# Fitting a nanobody to an SGNH hydrolase-type esterase

How can a binder cover exposed leucine, proline and tryptophan side chains while accommodating the aspartates among them? Nonpolar surfaces benefit from burial, but charged groups pay for losing water. That is the problem at this site on an SGNH hydrolase-type esterase domain-containing protein from Cyprinoidei.

Target sequence: ITTHSAVAMEIVYPADIKGDKRKASVLLLMDSIGKNIEPQKLFPRQRVLALHCRNTERVHELFTNDDLGSPQCIIIHTGTNDLHRLNEGTAKAMHEMAEKASQTFPTSRVLISTLLPRLDVPPSVIDQINEEVRHSCSSLPNVHLVHHSSVRPWHLYDGLHLNQDGVRIFAKAIKDVALGPILLNP

Starting nanobody: QVQLQESGGGLVQAGGSLRLSCAVSGSEIAFTSLDWYRQAPGKQRELVASLYVYFPTRYADSVKGRFTITRDNAKNTVYLQMNSLKPEDTAVYYCHAIRIGPYLEPERAEYWGQGTQVTVSS

This is the structural model for those sequences.
């Protein structure tokens, strides 16, 4: 497995979180879909650590190899790159990732941000994966899903990545679940 | 070297019609969307209409019912039929296309035309 196409990027905040991953209260793990999220604007009163996770395997490696402390909230958006590498196993990979997160961080709120539409994939494929993830994660007590039903094709400037309106919609959905009342896994 | 060339713009009286054309040339590449945008003076560029491979055709609310986007695959041309034109439709209209390769290619997924002016007089 090669991970060389993406580099994990640590976002360094002034002094109080610099270089110590264990001090974050919010851990934001995303692939390139999240590249235009501004973590400090999303959670202005939180110590946020944002790391690039190209696919579900990278998340597993991170949880196995790094000491990330006990953040209050862990937000994960990855899996769209697994579609072309796993063929029919993407929902299972996302479930196993959520399960690993739940077990590794039993006192954290774990948010699994479900897949967005892609212009090159029939929407029924994405919808089926997201429904399978919703179903399989329903038994994980500290796992909550973030659904992105408001992200539409015209929010994808290159057919995959979010334009300015798309980023706003995507970020709002994440913030609403992260900071709002706990919702039943719908 | 995909190129998009708009034509069909011009001056028209309110209530009139125009059809814009966008000729697509270059390599034989399948597009995941073909779109029209417009930009009025002093305003941000806005989406007017989109054709997608896997999603329903989309129109901006301001043009719904008046504009129709279509494609002629044989001519590799996208059209925007604009009926019941209003002075508020005055803008430069841009053709736009999105292509995604089989794997996430980082370099060029978007293509833009240079624009064609539409002016609707009252």
């Amino acid at each position: 497995i090669t991970t060389h196409s993406a580099v994990a990027m640590e976002i360094v905040y002034p002094a109080d979180i610099k270089g110590d991953k264990r001090k974050a209260s919010v851990l934001l793990l995303m692939d390139s879909i999240g590249k235009n999220i501004e973590p400090q604007k999303l959670f202005p009163r939180q110590r946020v650590l944002a790391l690039h996770c190209r696919n579900t395997e990278r998340v597993h490696e991170l949880f196995t190899n790094d000491d990330l402390g006990s953040p209050q909230c862990i937000i994960i958006h990855t899996g769209t790159n697994d579609l072309h590498r796993l063929n029919e196993g993407t929902a299972k990979a996302m479930h196993e990732m959520a399960e690993k997160a739940s077990q590794t961080f039993p006192t954290s709120r774990v948010l699994i941000s479900t897949l967005l539409p892609r212009l090159d994939v029939p929407p029924s494929v994405i919808d089926q994966i997201n429904e399978e993830v919703r179903h399989s994660c329903s038994s994980l007590p500290n796992v909550h899903l973030v659904h992105h039903s408001s992200v539409r094709p015209w929010h994808l400037y290159d057919g995959l990545h979010l334009n300015q309106d798309g980023v706003r919609i995507f970020a709002k959905a994440i913030k609403d679940v992260a900071l709002g009342p706990i919702l039943l896994n719908p | 070297q995909v190129q998009l060339q708009e034509s069909g713009g011009g001056l028209v009286q309110a209530g009139g019609s125009l059809r814009l054309s966008c000729a697509v040339s270059g390599s034989e590449i399948a597009f995941t969307s073909l779109d029209w945008y417009r930009q009025a003076p002093g305003k941000q560029r806005e989406l007017v209409a989109s054709l997608y491979v896997y999603f329903p055709t989309r129109y901006a609310d301001s043009v719904k019912g008046r504009f129709t986007i279509t494609r002629d695959n044989a001519k590799n041309t996208v059209y925007l039929q604009m009926n019941s034109l209003k002075p508020e439709d005055t803008a430069v209209y841009y053709c736009h296309a999105i292509r995604i390769g089989p794997y996430l290619e980082p370099e060029r997924a978007e293509y833009w035309g240079q624009g064609t002016q539409v002016t609707v007089s009252s």

All structures and binding effects here are computed, and none has been measured. Numbering is sequential along each chain, with no antibody scheme. Every replacement is in the binder, and each candidate is compared with the parent sequence, the best design so far.

## Y52F and L104V

What follows from removing a CDR2 hydroxyl and shortening a CDR3 leucine? Predicted affinity falls. F52 keeps the tyrosine's contacts with target L119 and P153, while position 104 trades a glancing contact with target R118 for one with H84. These small differences do not explain the decline.

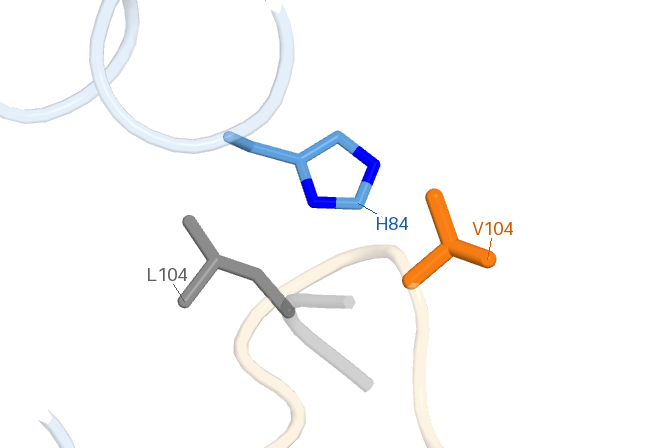
L104V near target H84, with the old binder laid onto the new pose, the old side chain gray, the new one orange and target residues blue. Each close-up shows one of several predicted models, with close polar atoms joined by dashes; a bond that most other predictions lack is treated as absent in the text.

## R58Y

How does tyrosine compare with arginine in CDR2? This candidate outperforms its parent in silico. Both side chains lie against target W154, but an aromatic ring may cover the tryptophan better than a flexible, charged chain. R58Y is carried forward.

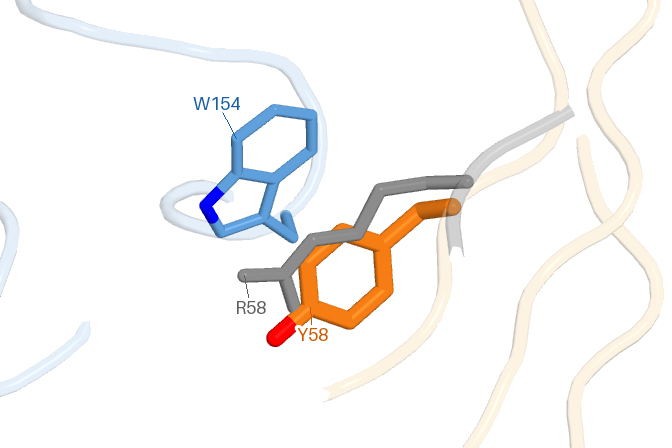
R58Y beside target W154.

## Y52G, Y54Q and F55Q

What if glycine and glutamines replace three CDR2 rings? The candidate is expected to be a far weaker binder, with no reliable pose. The rings covered a largely nonpolar patch including target L119, P122, P123 and P153, and Y52 hydrogen-bonded to the target's W154 backbone. Losing that cover is the likely cause.

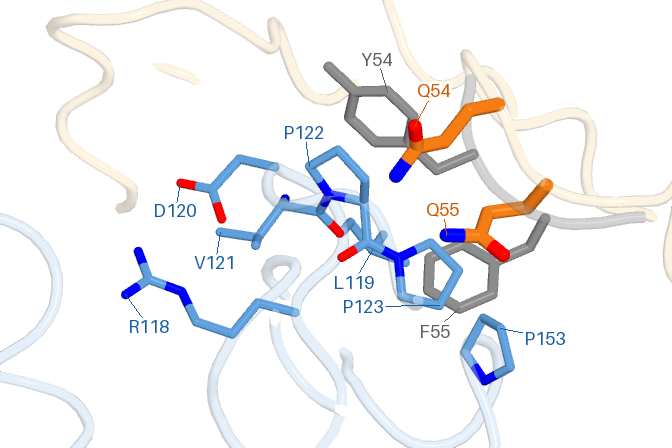
F55Q and Y54Q near target L119, P122, P123 and P153, with the variant laid onto the earlier design's pose.

## Y52L and Y58V

How do aliphatic side chains fare here? They come out far behind in the prediction, and the binder cannot be placed confidently. The tyrosines met target L119, P153 and W154, so hydrophobicity alone seems insufficient at one or both positions.

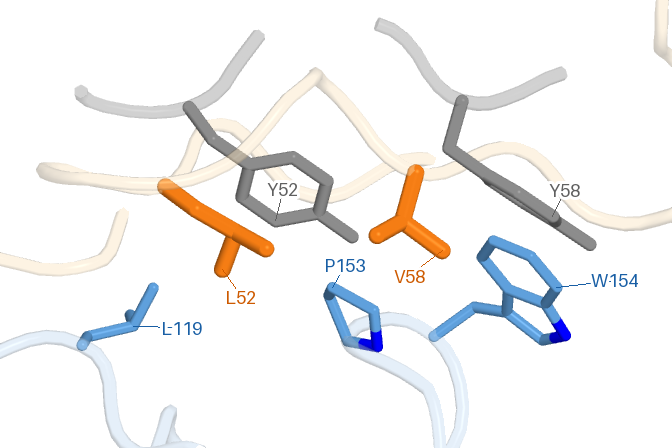
Y52L and Y58V with target L119, P153 and W154.

## F55Y and R108T

What comes of adding a CDR2 hydroxyl and putting threonine in CDR3? Predicted affinity rises. R108 had no consistent partner, whereas T108 touches and hydrogen-bonds to target D158. Y55 keeps target L119, P123 and P153 but loses P117, and binder Y103 leaves target H84. The new bond may help, though neither replacement is isolated. Both join the parent sequence.

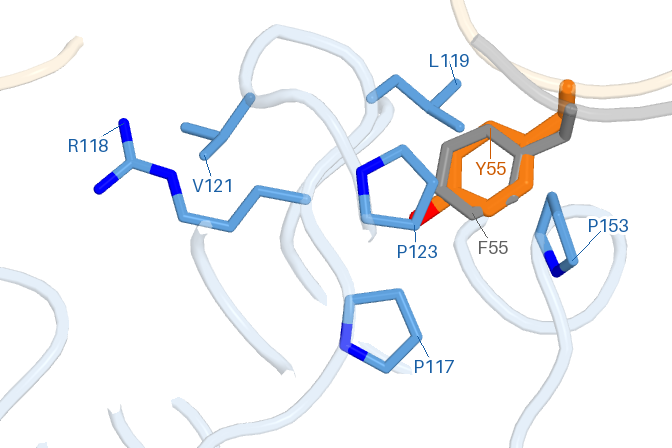
F55Y with target P117, L119, P123 and P153.

## T108A

What does alanine do in the threonine's place? It underperforms in silico. A108 still touches target D158 but has no hydroxyl to donate a hydrogen bond, which suggests that the bond is useful in this pose.

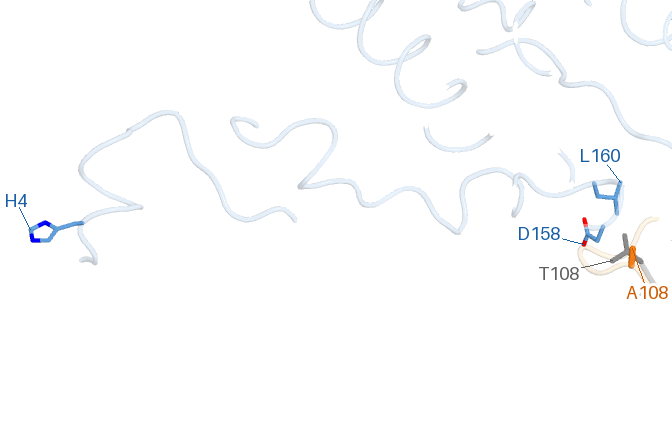
T108A near target D158 and L160.

## S33W and Y52M

How does a larger CDR1 residue combine with methionine in CDR2? Predicted affinity falls steeply, and no dependable pose emerges. S33 only grazed target L119, and Y52 lay against L119 and P153. Tryptophan may crowd this space, but the lost ring could also contribute.

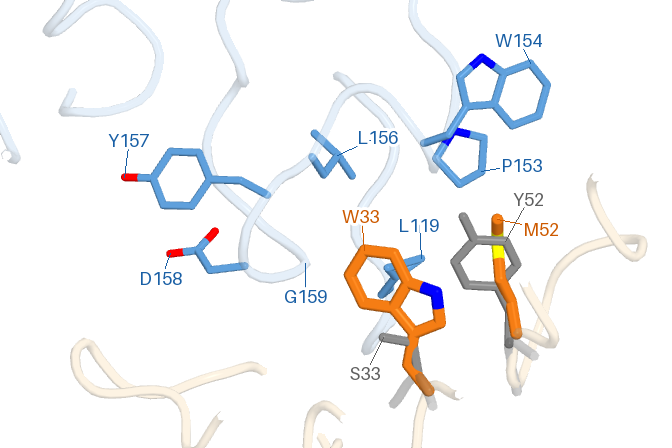
S33W and Y52M with target L119, P153, W154 and D158.

## Y54S, T108E and Y111G

What happens when two tyrosines shrink and CDR3 gains an acid? The candidate falls far behind in the prediction, with its placement unresolved. Serine cannot match Y54's cover of target D120 through P123, and glutamate could repel target D158. Y111 had no regular target contact. Their separate costs are unknown.

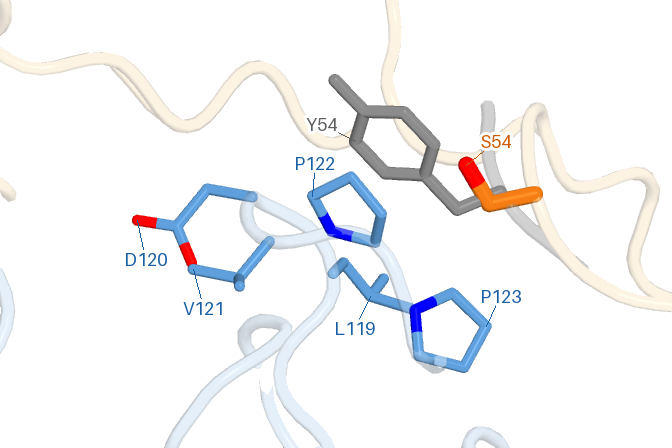
Y54S beside target L119 through P123.

## Y52M and Y58H

What if the methionine is paired with histidine instead? A weaker binder is expected. M52 still meets target L119 and P153, H58 meets W154, and binder E110 gains target Y157. The new side chains may fit less fully. Since M52 permits a pose here, S33W looks the likelier cause of the earlier lost pose.

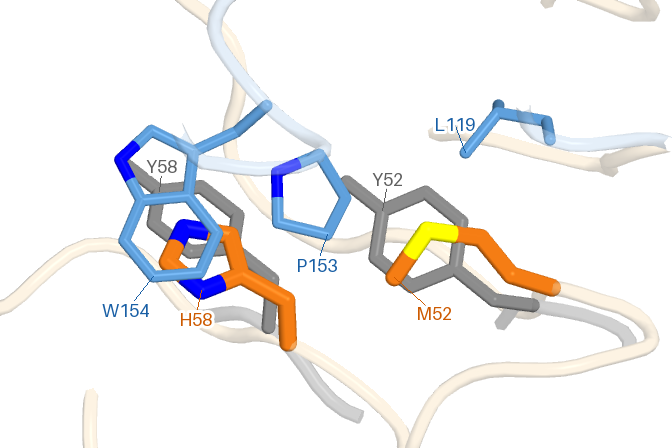
Y52M and Y58H with target L119, P153 and W154.

## I100V

What is one methylene worth in CDR3? Predicted affinity is about the same. Valine keeps target D120 and G159, so the extra carbon seems dispensable. Binder E105 and P106 gain target R54 and L160, respectively, without net benefit. The parent sequence stays.

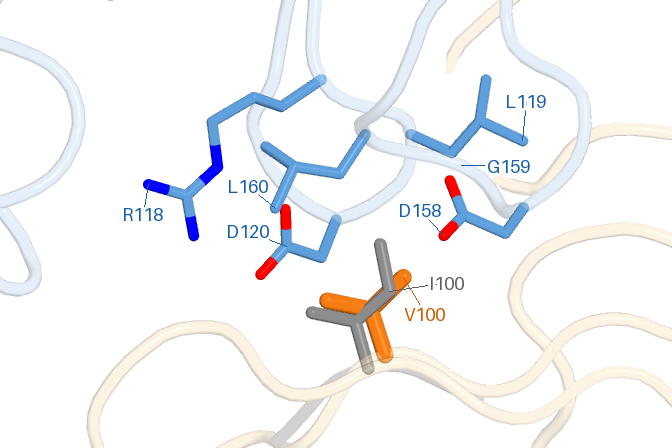
I100V near target D120, G159 and L160.

## T32F and Y58Q

How do a ring in CDR1 and an amide in CDR2 fare? Together they underperform in silico. F32 loses the threonine's contacts with target L119 and D120. Q58 still reaches target W154, but binder L47 no longer does, and binder T108 leaves target D158. These losses apparently outweigh binder I100's new contact with target L119.

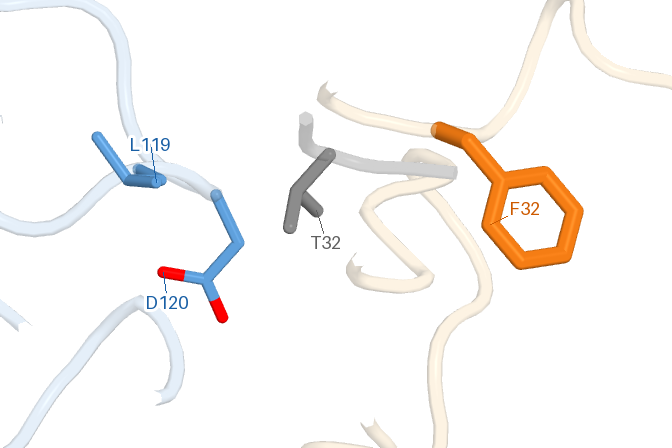
T32F near target L119 and D120.

## I100L, P106G and E110Q

What results from changing shape, flexibility and charge in CDR3? The candidate comes out ahead in the prediction. The pose shifts, and binder Y103 settles against target D120, G159 and L160. L100 gives up target D120 and G159, G106 loses proline's light touch on target R54, and binder T108 loses its hydrogen bond. Q110 stays against target D158.

Glycine may let the loop rearrange, and the neutral amide may ease repulsion from the aspartate, but credit cannot be divided. All three enter the parent sequence.

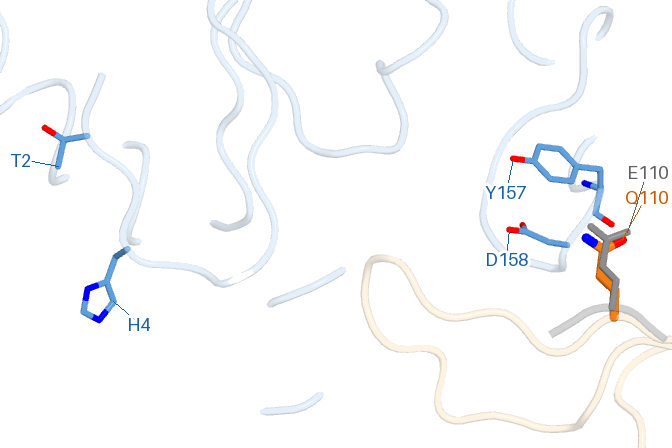
E110Q beside target Y157 and D158.

## I98Y, L104Y and T108Y

What do three more CDR3 tyrosines bring? The candidate is expected to bind far more weakly. Y98 adds a hydrogen bond to the target's D158 backbone, while previously unengaged positions 104 and 108 reach target L160, the former only lightly. However, binder Y103 loses target D120, G159 and L160. The added bulk may displace a more valuable side chain.

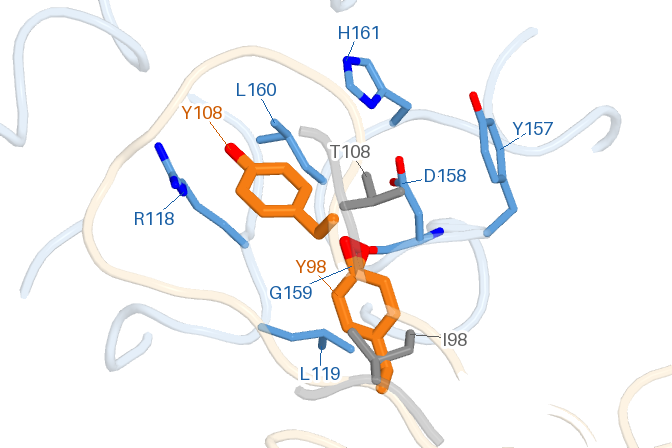
I98Y and T108Y with target Y157 through H161.

## Y54K, Y55N and P102K

How does the site respond to two lysines and an asparagine? Predicted affinity drops sharply. K54 leaves target D120 through P123, N55 merely brushes P123, and K102 loses H84. The pose shifts, and binder Y103 loses target G159 and L160. Again, polar chains seem poor substitutes for the CDR2 rings.

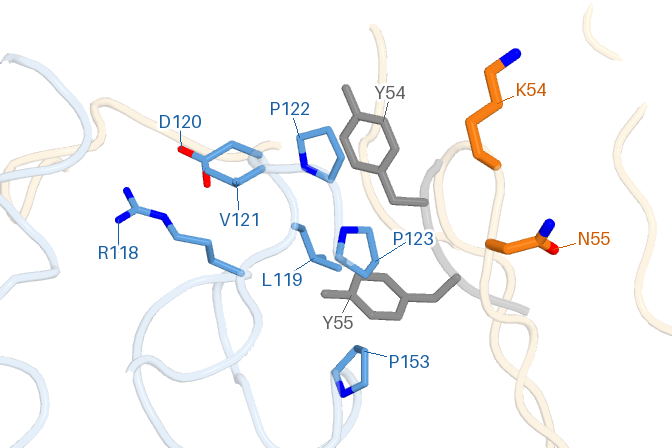
Y55N and Y54K with target L119 through P123 and P153.

## Y55H, Y103F and E105D

What about two altered rings and a shorter acid? The prediction is essentially level, so the parent sequence stays. H55 loses target L119. F103 keeps the tyrosine's contacts and adds a backbone hydrogen bond with target R118. D105 trades a hydrogen bond to target N81 for a salt bridge with target R54, and binder T108 bonds to target D158 again. Gains and losses may cancel.

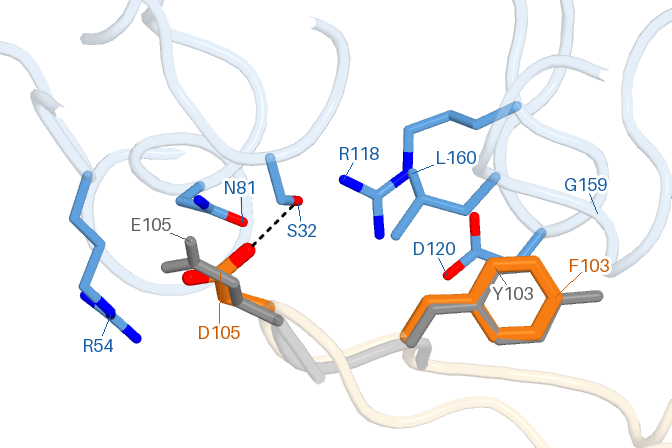
Y103F and E105D with target R54, N81, R118, D120 and L160.

## I98F

How does a single added CDR3 ring fare? It underperforms in silico. F98 keeps target D158 and G159 and gains L119, but binder Y103 yields target D120, G159 and L160 to binder L100. Both aromatics tried at 98 accompany this retreat, suggesting that a ring there crowds the loop.

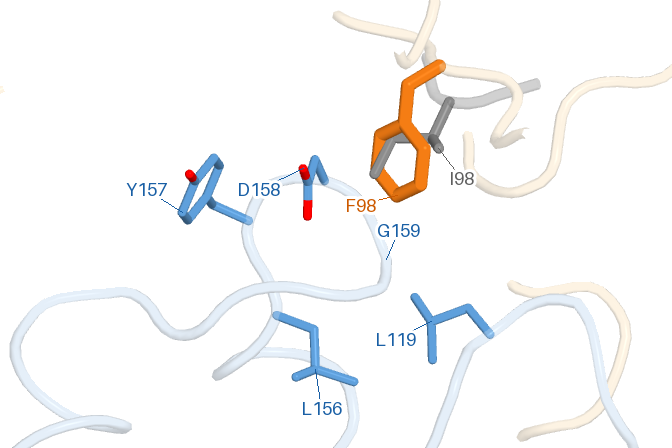
I98F with target L119, D158 and G159.

## Y55F and Y103M

What if phenylalanine returns to CDR2 while methionine enters CDR3? Predicted affinity barely moves, and neither replacement is kept. F55 regains target P117, while binder Y54 loses target P123. M103 keeps target D120, G159 and L160, loses L119, and forms backbone hydrogen bonds with R118 and D120. Neither tyrosine's hydroxyl appears essential.

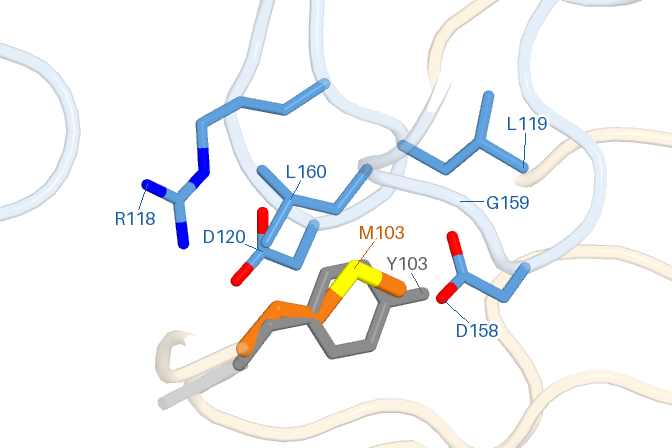
Y103M with target R118, D120, G159 and L160.

## What this target wants

The best design carries F55Y, R58Y, I100L, P106G, R108T and E110Q. It has a confidently modelled interface and is expected to be a far stronger binder than the starting nanobody.

Final sequence: QVQLQESGGGLVQAGGSLRLSCAVSGSEIAFTSLDWYRQAPGKQRELVASLYVYYPTYYADSVKGRFTITRDNAKNTVYLQMNSLKPEDTAVYYCHAIRLGPYLEGETAQYWGQGTQVTVSS

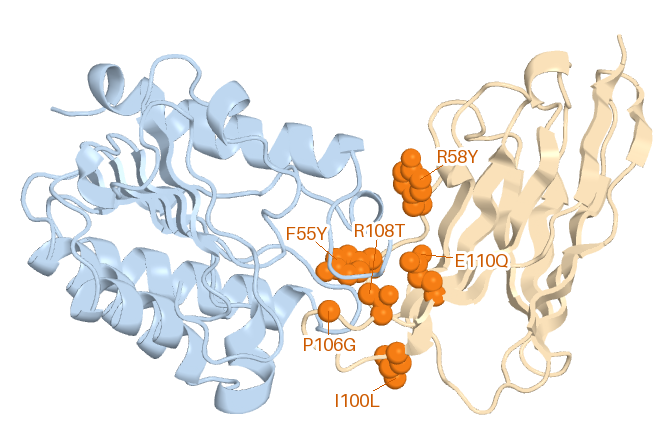
The final complex, with the target pale blue, the binder pale orange and side chains that differ from the start as orange spheres.

The predictions favor an aromatic CDR2, with binder Y52, Y54 and a ring at 55 covering target L119, P122, P123 and P153. Y52 can also bond to the backbone of target W154, whose side chain meets binder Y58 and framework L47. In CDR1, they favor the small T32 and S33 near target L119, although larger residues were tried only in combinations.

In CDR3, they favor isoleucine at 98 and a sizeable, largely nonpolar side chain at 103, where tyrosine, phenylalanine and methionine all reach target D120, G159 and L160. Neutral polar residues at 108 and 110 appear to suit the region around target D158. The changes to avoid are stripping the CDR2 rings and adding bulk that dislodges binder residue 103, even when that bulk makes new contacts.